# Designing a minibinder against RimM

The target is RimM, a bacterial ribosome maturation factor: MEPALRCGGSLVEIGRIVNRHGIRGEVRMLPHNPESTTVDTLESVLLRAADASVERRRVLGRRRHKRFLLLRLEGCETADDAEALVGRAVCITKDELPPRQPHEAYHVELIGCTVRTDTGDVLGTVREVLVTGSNDVCVVTGGAREHLIPLIADVVVRLDVAAGEVVIRPLPGLLDA

The starting binder has 73 residues: QLRLVRFPEGFDPEGAAERREKLSASNPDLAKLAEEIRSLPPSSPEYLKSFNLFIRRARRAGLTDDDFRAFFQ

A model of the two together, with the target as the first chain:
Amino acid sequence: MEPALRCGGSLVEIGRIVNRHGIRGEVRMLPHNPESTTVDTLESVLLRAADASVERRRVLGRRRHKRFLLLRLEGCETADDAEALVGRAVCITKDELPPRQPHEAYHVELIGCTVRTDTGDVLGTVREVLVTGSNDVCVVTGGAREHLIPLIADVVVRLDVAAGEVVIRPLPGLLDA
Amino acid sequence: QLRLVRFPEGFDPEGAAERREKLSASNPDLAKLAEEIRSLPPSSPEYLKSFNLFIRRARRAGLTDDDFRAFFQ
């Protein structure tokens, strides 16, 4: 097994290993999006442990099973091997994200952007994006207070990830909390 | 106009109803807020205030993105 290496870019979590599968070392991965086809083509994944250590494993085989992806990973050949990986986050690097349309941006690209109102007031910097199943939320810090900005059309005036800027409309109720 | 896309896309909530039931029993105030949010016009002041309050309380209670998804599926 190759030693864990840190990548120069941010990691993008795409799922978690939730259980072993069988006796020959397959792992059961719950993808964050079971409908995504990106995981079907990956040659390797990064496994992140609770202590933030990361190791890369080649994907030797994969198959869909309900909402799970069953993975056969390099060096994972027994049920005990698979059990040792349960709980790991399954990640890729930002460079491994599929190509996006020119008018699109991924959530991970918002992290670090400056957030300001359409009147010019700076609210802070996007620290994190929460995936809620409804409107996703930018957690904005580094200003006077933390702001939770839902990414809905009436709120978001402009997303300019190349310039590192998010402009919002401060609708009533948005910043009062 | 730049459109935000999520990676990974979408979410299949199989098992989410059971998780939602358990979370609602343990967090009745959050369950009430989620119900109110679902009934409010998006971008209304009441929606924005209730949604913000929900997220702040859920984070304080230690809930994660998977738990948020269970409430709003």

Every structure and binding effect described here is a computational prediction, not a measurement.

## The site

The binder's first strand pairs with the target's backbone at His103, Ala105 and His107, and the following loop reaches the target's His32. Binder helix 3 lies across the target's Val137, Leu148, Pro150 and Leu174, while helix 4 covers target residues 130 to 134. Each design modifies the running best, initially the starting binder.

## Glu14Tyr and Phe68Asn

Glu14Tyr with Phe68Asn: a far worse predicted binder. No reliable pose emerges. Glu14 makes no steady target contact, whereas Phe68 rests on the target's Leu130 and Thr132. A small polar asparagine would cover that patch poorly, though either replacement could be responsible.

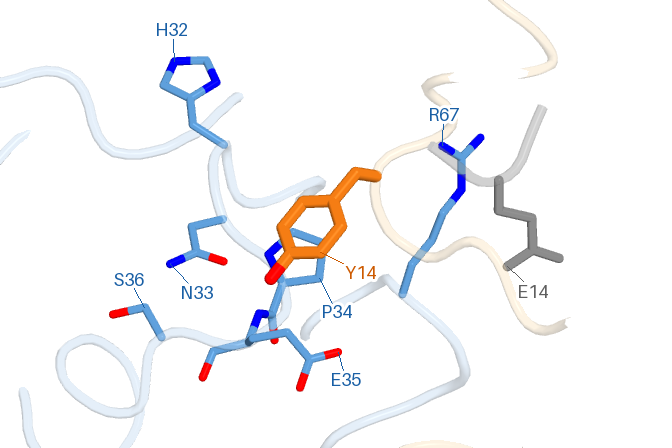
Glu14Tyr on the earlier pose near the target's His32, Asn33 and Pro34, with the old side chain gray, the new one orange and target residues blue. In every panel, a dashed line is a polar contact in that particular model; the text counts only contacts that most of the models share.

## Arg56Gly and Phe72Ala

As long as Arg56Gly and Phe72Ala are included, the binder is predicted to fall far below the running best. Its placement is again uncertain. Arg56 forms a salt bridge with the target's Glu146 and touches Leu148, while Phe72 leans on Ser134. Both side chains are cut away, and glycine may also destabilize helix 3.

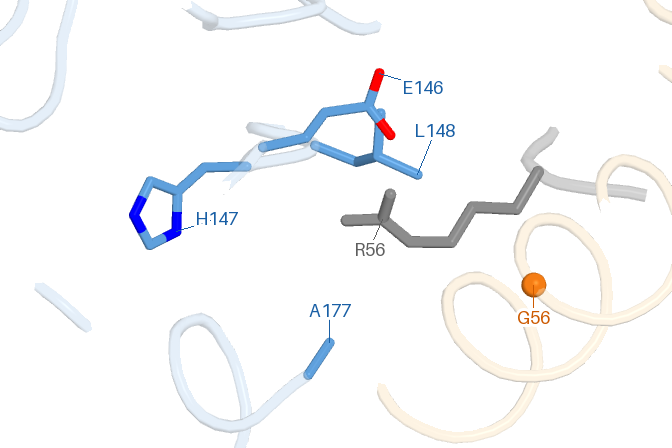
Arg56Gly beside the target's Glu146 and Leu148.

## Leu4Phe and Val5Leu

With Leu4Phe and Val5Leu, the modelled binder binds more strongly than the running best. Leu4 touches the target's Ala105, Leu110 and Leu159; Phe4 keeps Leu110 and trades the others for Leu151 and Val156. Leu5 preserves the strand pairing and the packing against Glu104 and Tyr106. The larger ring plausibly fills a hydrophobic pocket better, but the credit is shared, and both replacements carry forward.

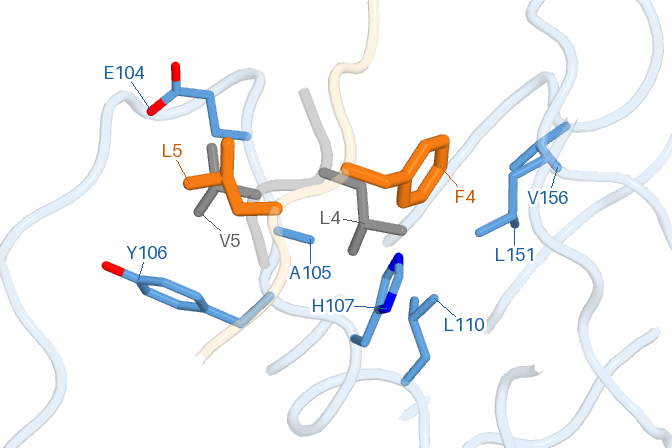
Leu4Phe and Val5Leu among the target's Tyr106, Leu110, Leu151 and Val156.

## Phe7Thr and Asn52Lys

Phe7Thr and Asn52Lys in the binder are expected to lower affinity sharply. Phe7 spreads over a hydrophobic target patch including Val12, Ile14, Leu97 and Tyr106; threonine reaches only Tyr106 and Val108. Lys52 leaves Asn52's partner, Leu148, to hydrogen-bond with the target's backbone at Gly173, Leu174 and Asp176. The pose shifts, making the cause hard to locate.

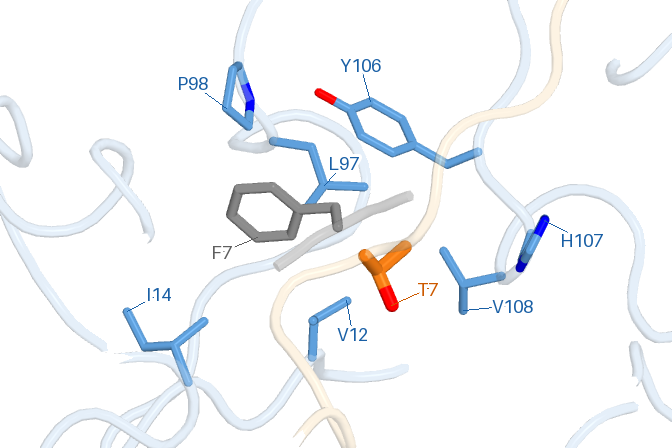
Phe7Thr near the target's Val12, Ile14, Leu97 and Tyr106.

## Pro45Glu and Asn52Lys

Pro45Glu and Asn52Lys leave the binder much weaker in the prediction. Glu45 retains proline's contact with the target's Pro172 but brings a negative charge near Asp176. Lys52 keeps Leu148 and makes the same backbone bonds as before. Its presence in both poor designs suggests that a long, charged side chain is unsuitable here despite those bonds.

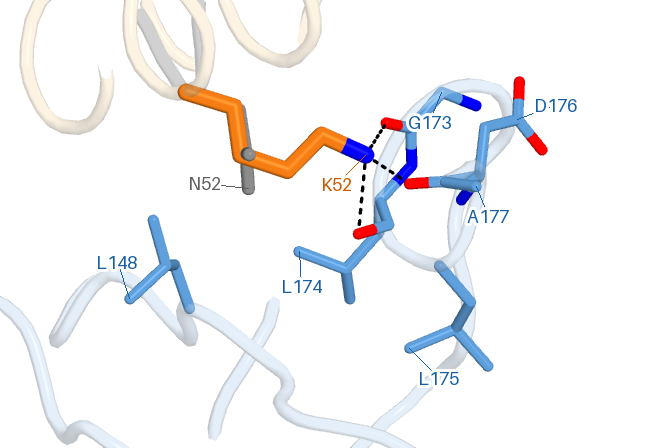
Asn52Lys between the target's Leu148 and residues 173 to 177.

## Pro8Ala, Glu9Pro and Gly10Ala

Pro8Ala, Glu9Pro and Gly10Ala: a better predicted binder. Pro8 only grazes the target, whereas Ala8 meets its Val131. Pro9 exchanges a backbone hydrogen bond to the target's Asn33 for packing against His32, and Ala10, like the glycine, makes little contact. Moving the proline and removing a glycine may favor a better-fitting loop shape. All three join the running best.

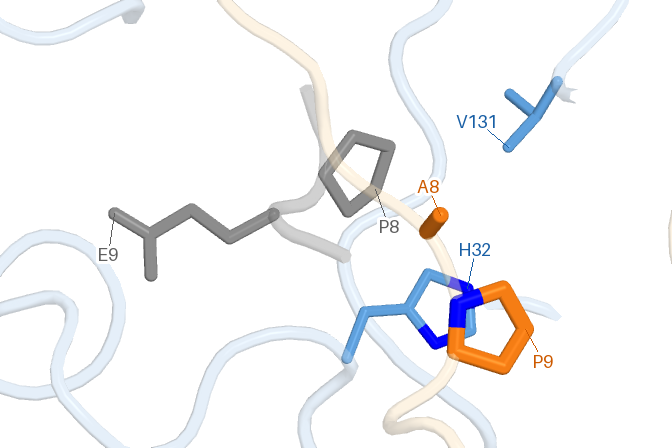
Pro8Ala and Glu9Pro near the target's His32 and Val131, with the old binder laid onto the new pose.

## Lys49Ser and Arg56Phe

As long as Lys49Ser and Arg56Phe are included, the binder is expected to underperform the running best by a wide margin. Ser49 keeps lysine's contact with the target's Gly173 and adds a backbone hydrogen bond. Phe56 gives up the Glu146 salt bridge and only brushes Leu148, so it seems the likelier liability.

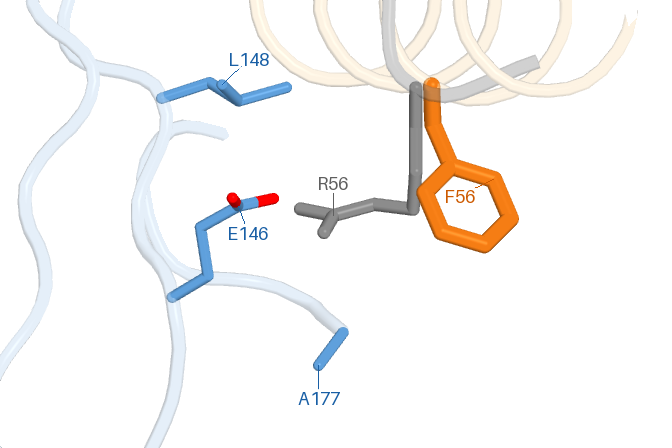
Arg56Phe beside the target's Glu146 and Leu148.

## Arg6Ser and Phe7Thr

With Arg6Ser and Phe7Thr, predicted binding is stronger than for the running best. Ser6 loses arginine's salt bridge to the target's Asp136 and most of its contact with His107 and Val131. Thr7 keeps Val12 and Tyr106, gives up Ile14, Asn33 and Leu97, and gains a backbone hydrogen bond to the target's His32.

Smaller side chains may let the remodelled loop settle closer, and both carry forward. Threonine's acceptance here adds to the suspicion on Lys52, although the loop has changed since that earlier pairing.

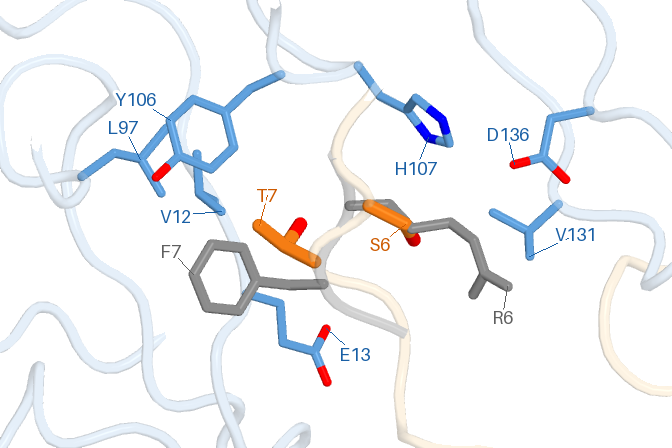
Arg6Ser and Phe7Thr near the target's Val12, Tyr106, His107 and Asp136.

## Ser6Glu and Arg56Tyr

Ser6Glu and Arg56Tyr are expected to reduce affinity greatly. Glu6 reaches the target's His107 but sits near Asp136, which probably repels it, and Thr7 loses its bond to His32. Tyr56 scarcely meets Leu148. In the running best, Arg56 already lacks its salt bridge and lies near the target's Arg145, so its contacts do not explain any harm from replacing it.

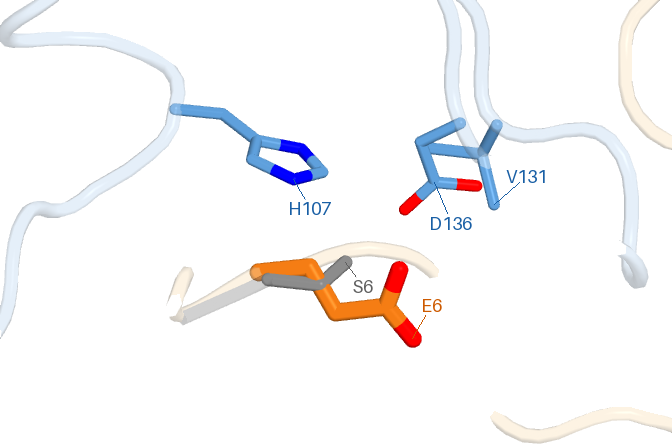
Ser6Glu near the target's His107, Val131 and Asp136.

## Lys49His, Ile55Phe and Asp65Leu

Lys49His, Ile55Phe and Asp65Leu leave a far weaker modelled binder. His49 swaps packing on the target's Gly173 and Ala177 for a hydrogen bond to Asp176. Phe55 keeps Leu148 and adds Glu146. Leu65 touches Leu130 and Val139 but cannot make aspartate's hydrogen bond to the Val131 backbone. The binder's Tyr47 and Phe51 also lose the target's Ser134, suggesting that the helices sit less well.

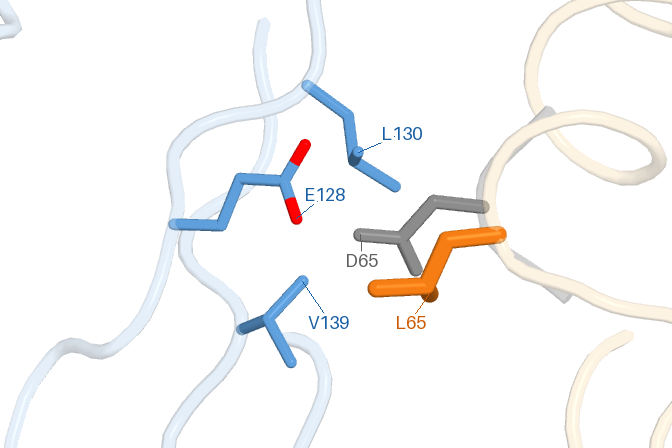
Asp65Leu near the target's Glu128, Leu130 and Val139, with the old binder laid onto the new pose.

## Arg3Gln, Ala10Ser and Phe72Pro

Arg3Gln, Ala10Ser and Phe72Pro: a worse predicted binder. Gln3 maintains the strand pairing but loses the salt bridge to the target's Glu104. Ser10 keeps the backbone bond that Ala10 now makes to His32 and adds another through its hydroxyl. Pro72 largely loses the ring's contact with Gly133 and Ser134 and may distort helix 4. Positions 3 and 72 both offer plausible causes.

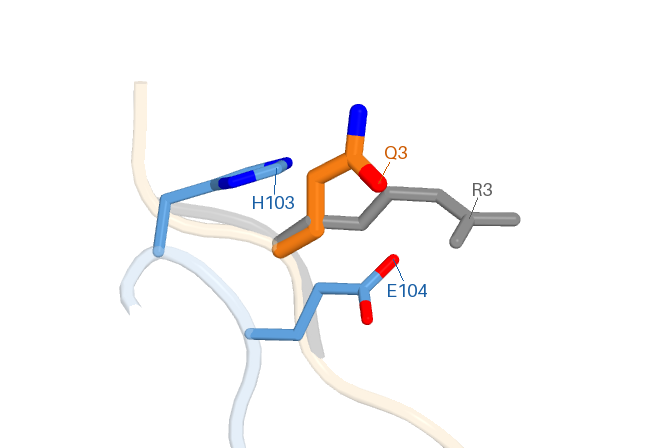
Arg3Gln beside the target's His103 and Glu104.

## Ala8Gly and Phe51Gln

As long as Ala8Gly and Phe51Gln are included, the binder is predicted to trail the running best. Gly8 loses the target's Val131. Phe51 nestles among the target's Thr132, Ser134, Asn135, Val137 and Pro150, whereas glutamine offers only a hydrogen bond to the Asn135 backbone. That probably repays little of the lost packing.

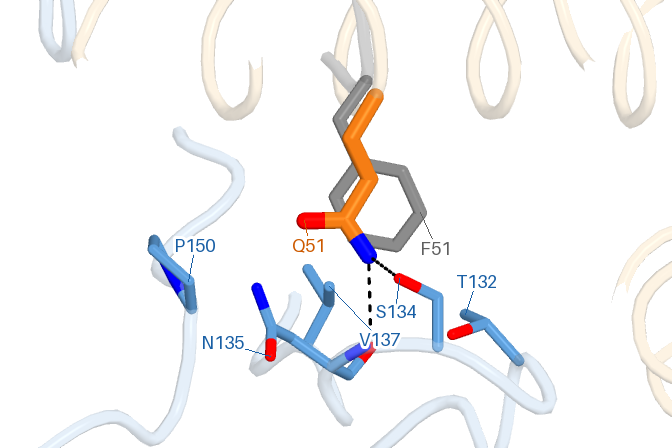
Phe51Gln among the target's Thr132, Asn135, Val137 and Pro150.

## Phe4Met and Phe68Asn

With Phe4Met and Phe68Asn, the binder is computed to bind more weakly than the running best. Met4 keeps the target's Leu110 and Leu151 and adds Ala105 and His107, but loses Val156. Asn68 retains Thr132 and loses Leu130. Each removes an aromatic ring from a hydrophobic contact, so both may contribute.

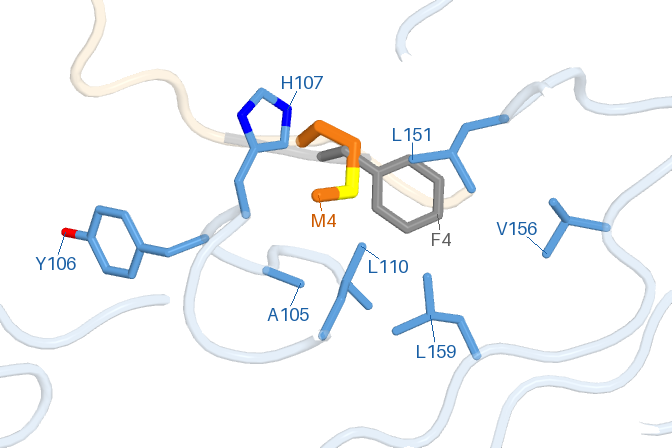
Phe4Met near the target's Leu110, Leu151 and Val156.

## Arg3Leu, Leu48Lys and Arg56Ile

Arg3Leu, Leu48Lys and Arg56Ile are expected to lower affinity severely. The model finds no convincing placement. Leucine cannot reproduce Arg3's salt bridge to the target's Glu104, and lysine puts a charge where Leu48 meets Leu171, Gly173 and Leu174. Burying that charge would be costly, though losing Arg56 may matter too.

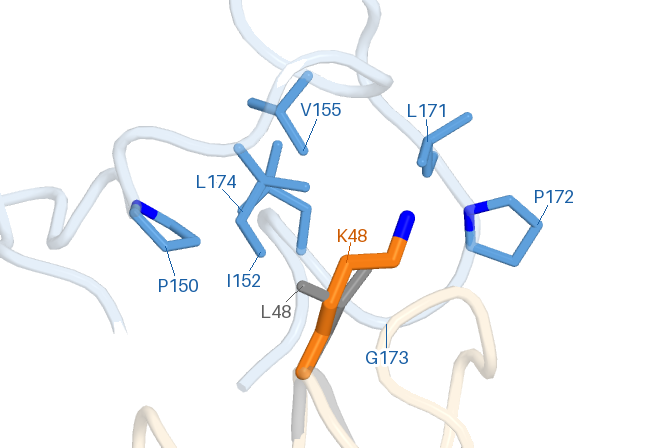
Leu48Lys on the earlier pose near the target's Leu171, Gly173 and Leu174.

## Ala10Ser and Lys49Pro

Ala10Ser and Lys49Pro leave an about equally good predicted binder, and the running best stands. Ser10 again adds a bond to the target's His32 backbone, while Pro49 gives up Gly173 and Ala177. Unless the effects cancel, both positions are tolerant, which points away from them as causes of the earlier losses.

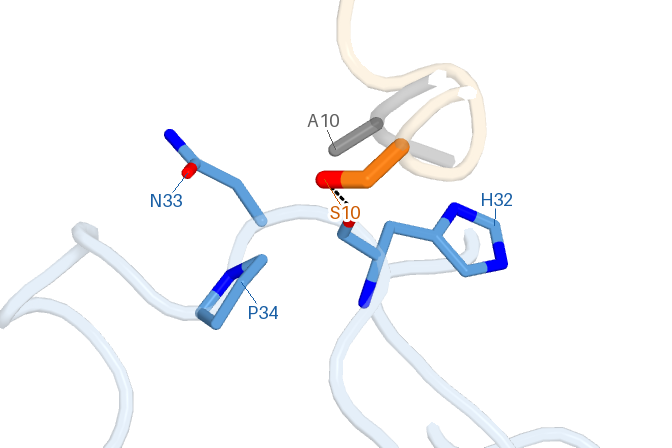
Ala10Ser beside the target's His32, Asn33 and Pro34.

## Pro9Trp and Phe51Arg

Pro9Trp with Phe51Arg: a much worse predicted binder. Trp9 moves from the target's His32 to Asn33 and Pro34, and Thr7 loses its hold on His32 and Tyr106. Arg51 hydrogen-bonds to Thr132 and the Asn135 backbone but abandons Val137 and Pro150. As with glutamine, polar bonds appear a poor substitute for the ring, though the disturbed loop may share the blame.

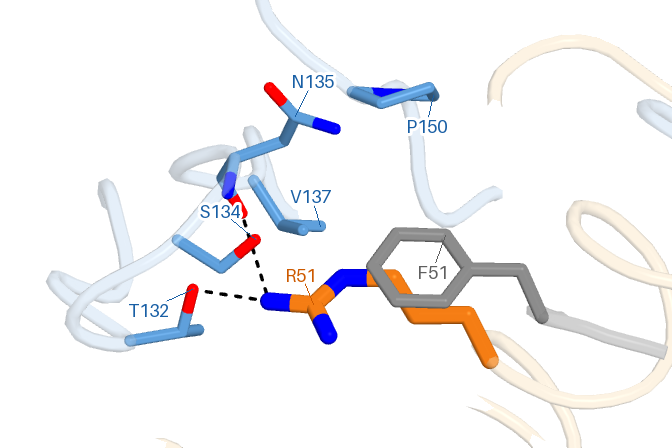
Phe51Arg among the target's Thr132, Asn135, Val137 and Pro150.

## The overall best

The best design carries Leu4Phe, Val5Leu, Arg6Ser, Phe7Thr, Pro8Ala, Glu9Pro and Gly10Ala. It is predicted to bind far better than the start, with a confidently modelled interface.

Its sequence is: QLRFLSTAPAFDPEGAAERREKLSASNPDLAKLAEEIRSLPPSSPEYLKSFNLFIRRARRAGLTDDDFRAFFQ

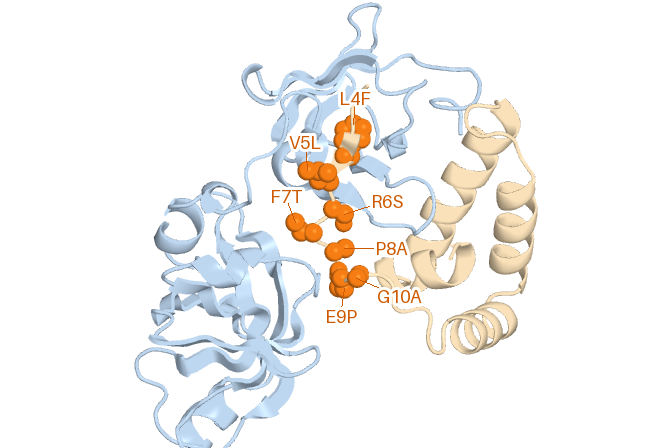
The final complex, with the target pale blue, the binder pale orange and side chains that differ from the start as orange spheres.

## What this target wants

No replacement is tested alone, so these preferences are inferences. The predictions favor a binder strand paired with the target's backbone from His103 to His107, with Arg3 facing Glu104, Phe4 against Leu110, Leu151 and Val156, and Leu5 on Tyr106. Binder positions 6 to 10 do best as a loop of small residues, with proline at 9 and backbone bonds to the target's His32.

On the binder's helices, the predictions favor hydrophobic Leu48, Phe51, Ile55, Phe68 and Phe72, alongside Asn52 and Asp65, which bond to the target's backbone. Arg56 is worth keeping because every design replacing it fares far worse, although its role remains unclear. Positions 10 and 49 appear to allow some variation.

The predictions discourage acidic residues at binder positions 6 and 45, near the target's aspartates, as well as lysine at 48 or 52 and trading Phe51's packing for hydrogen bonds.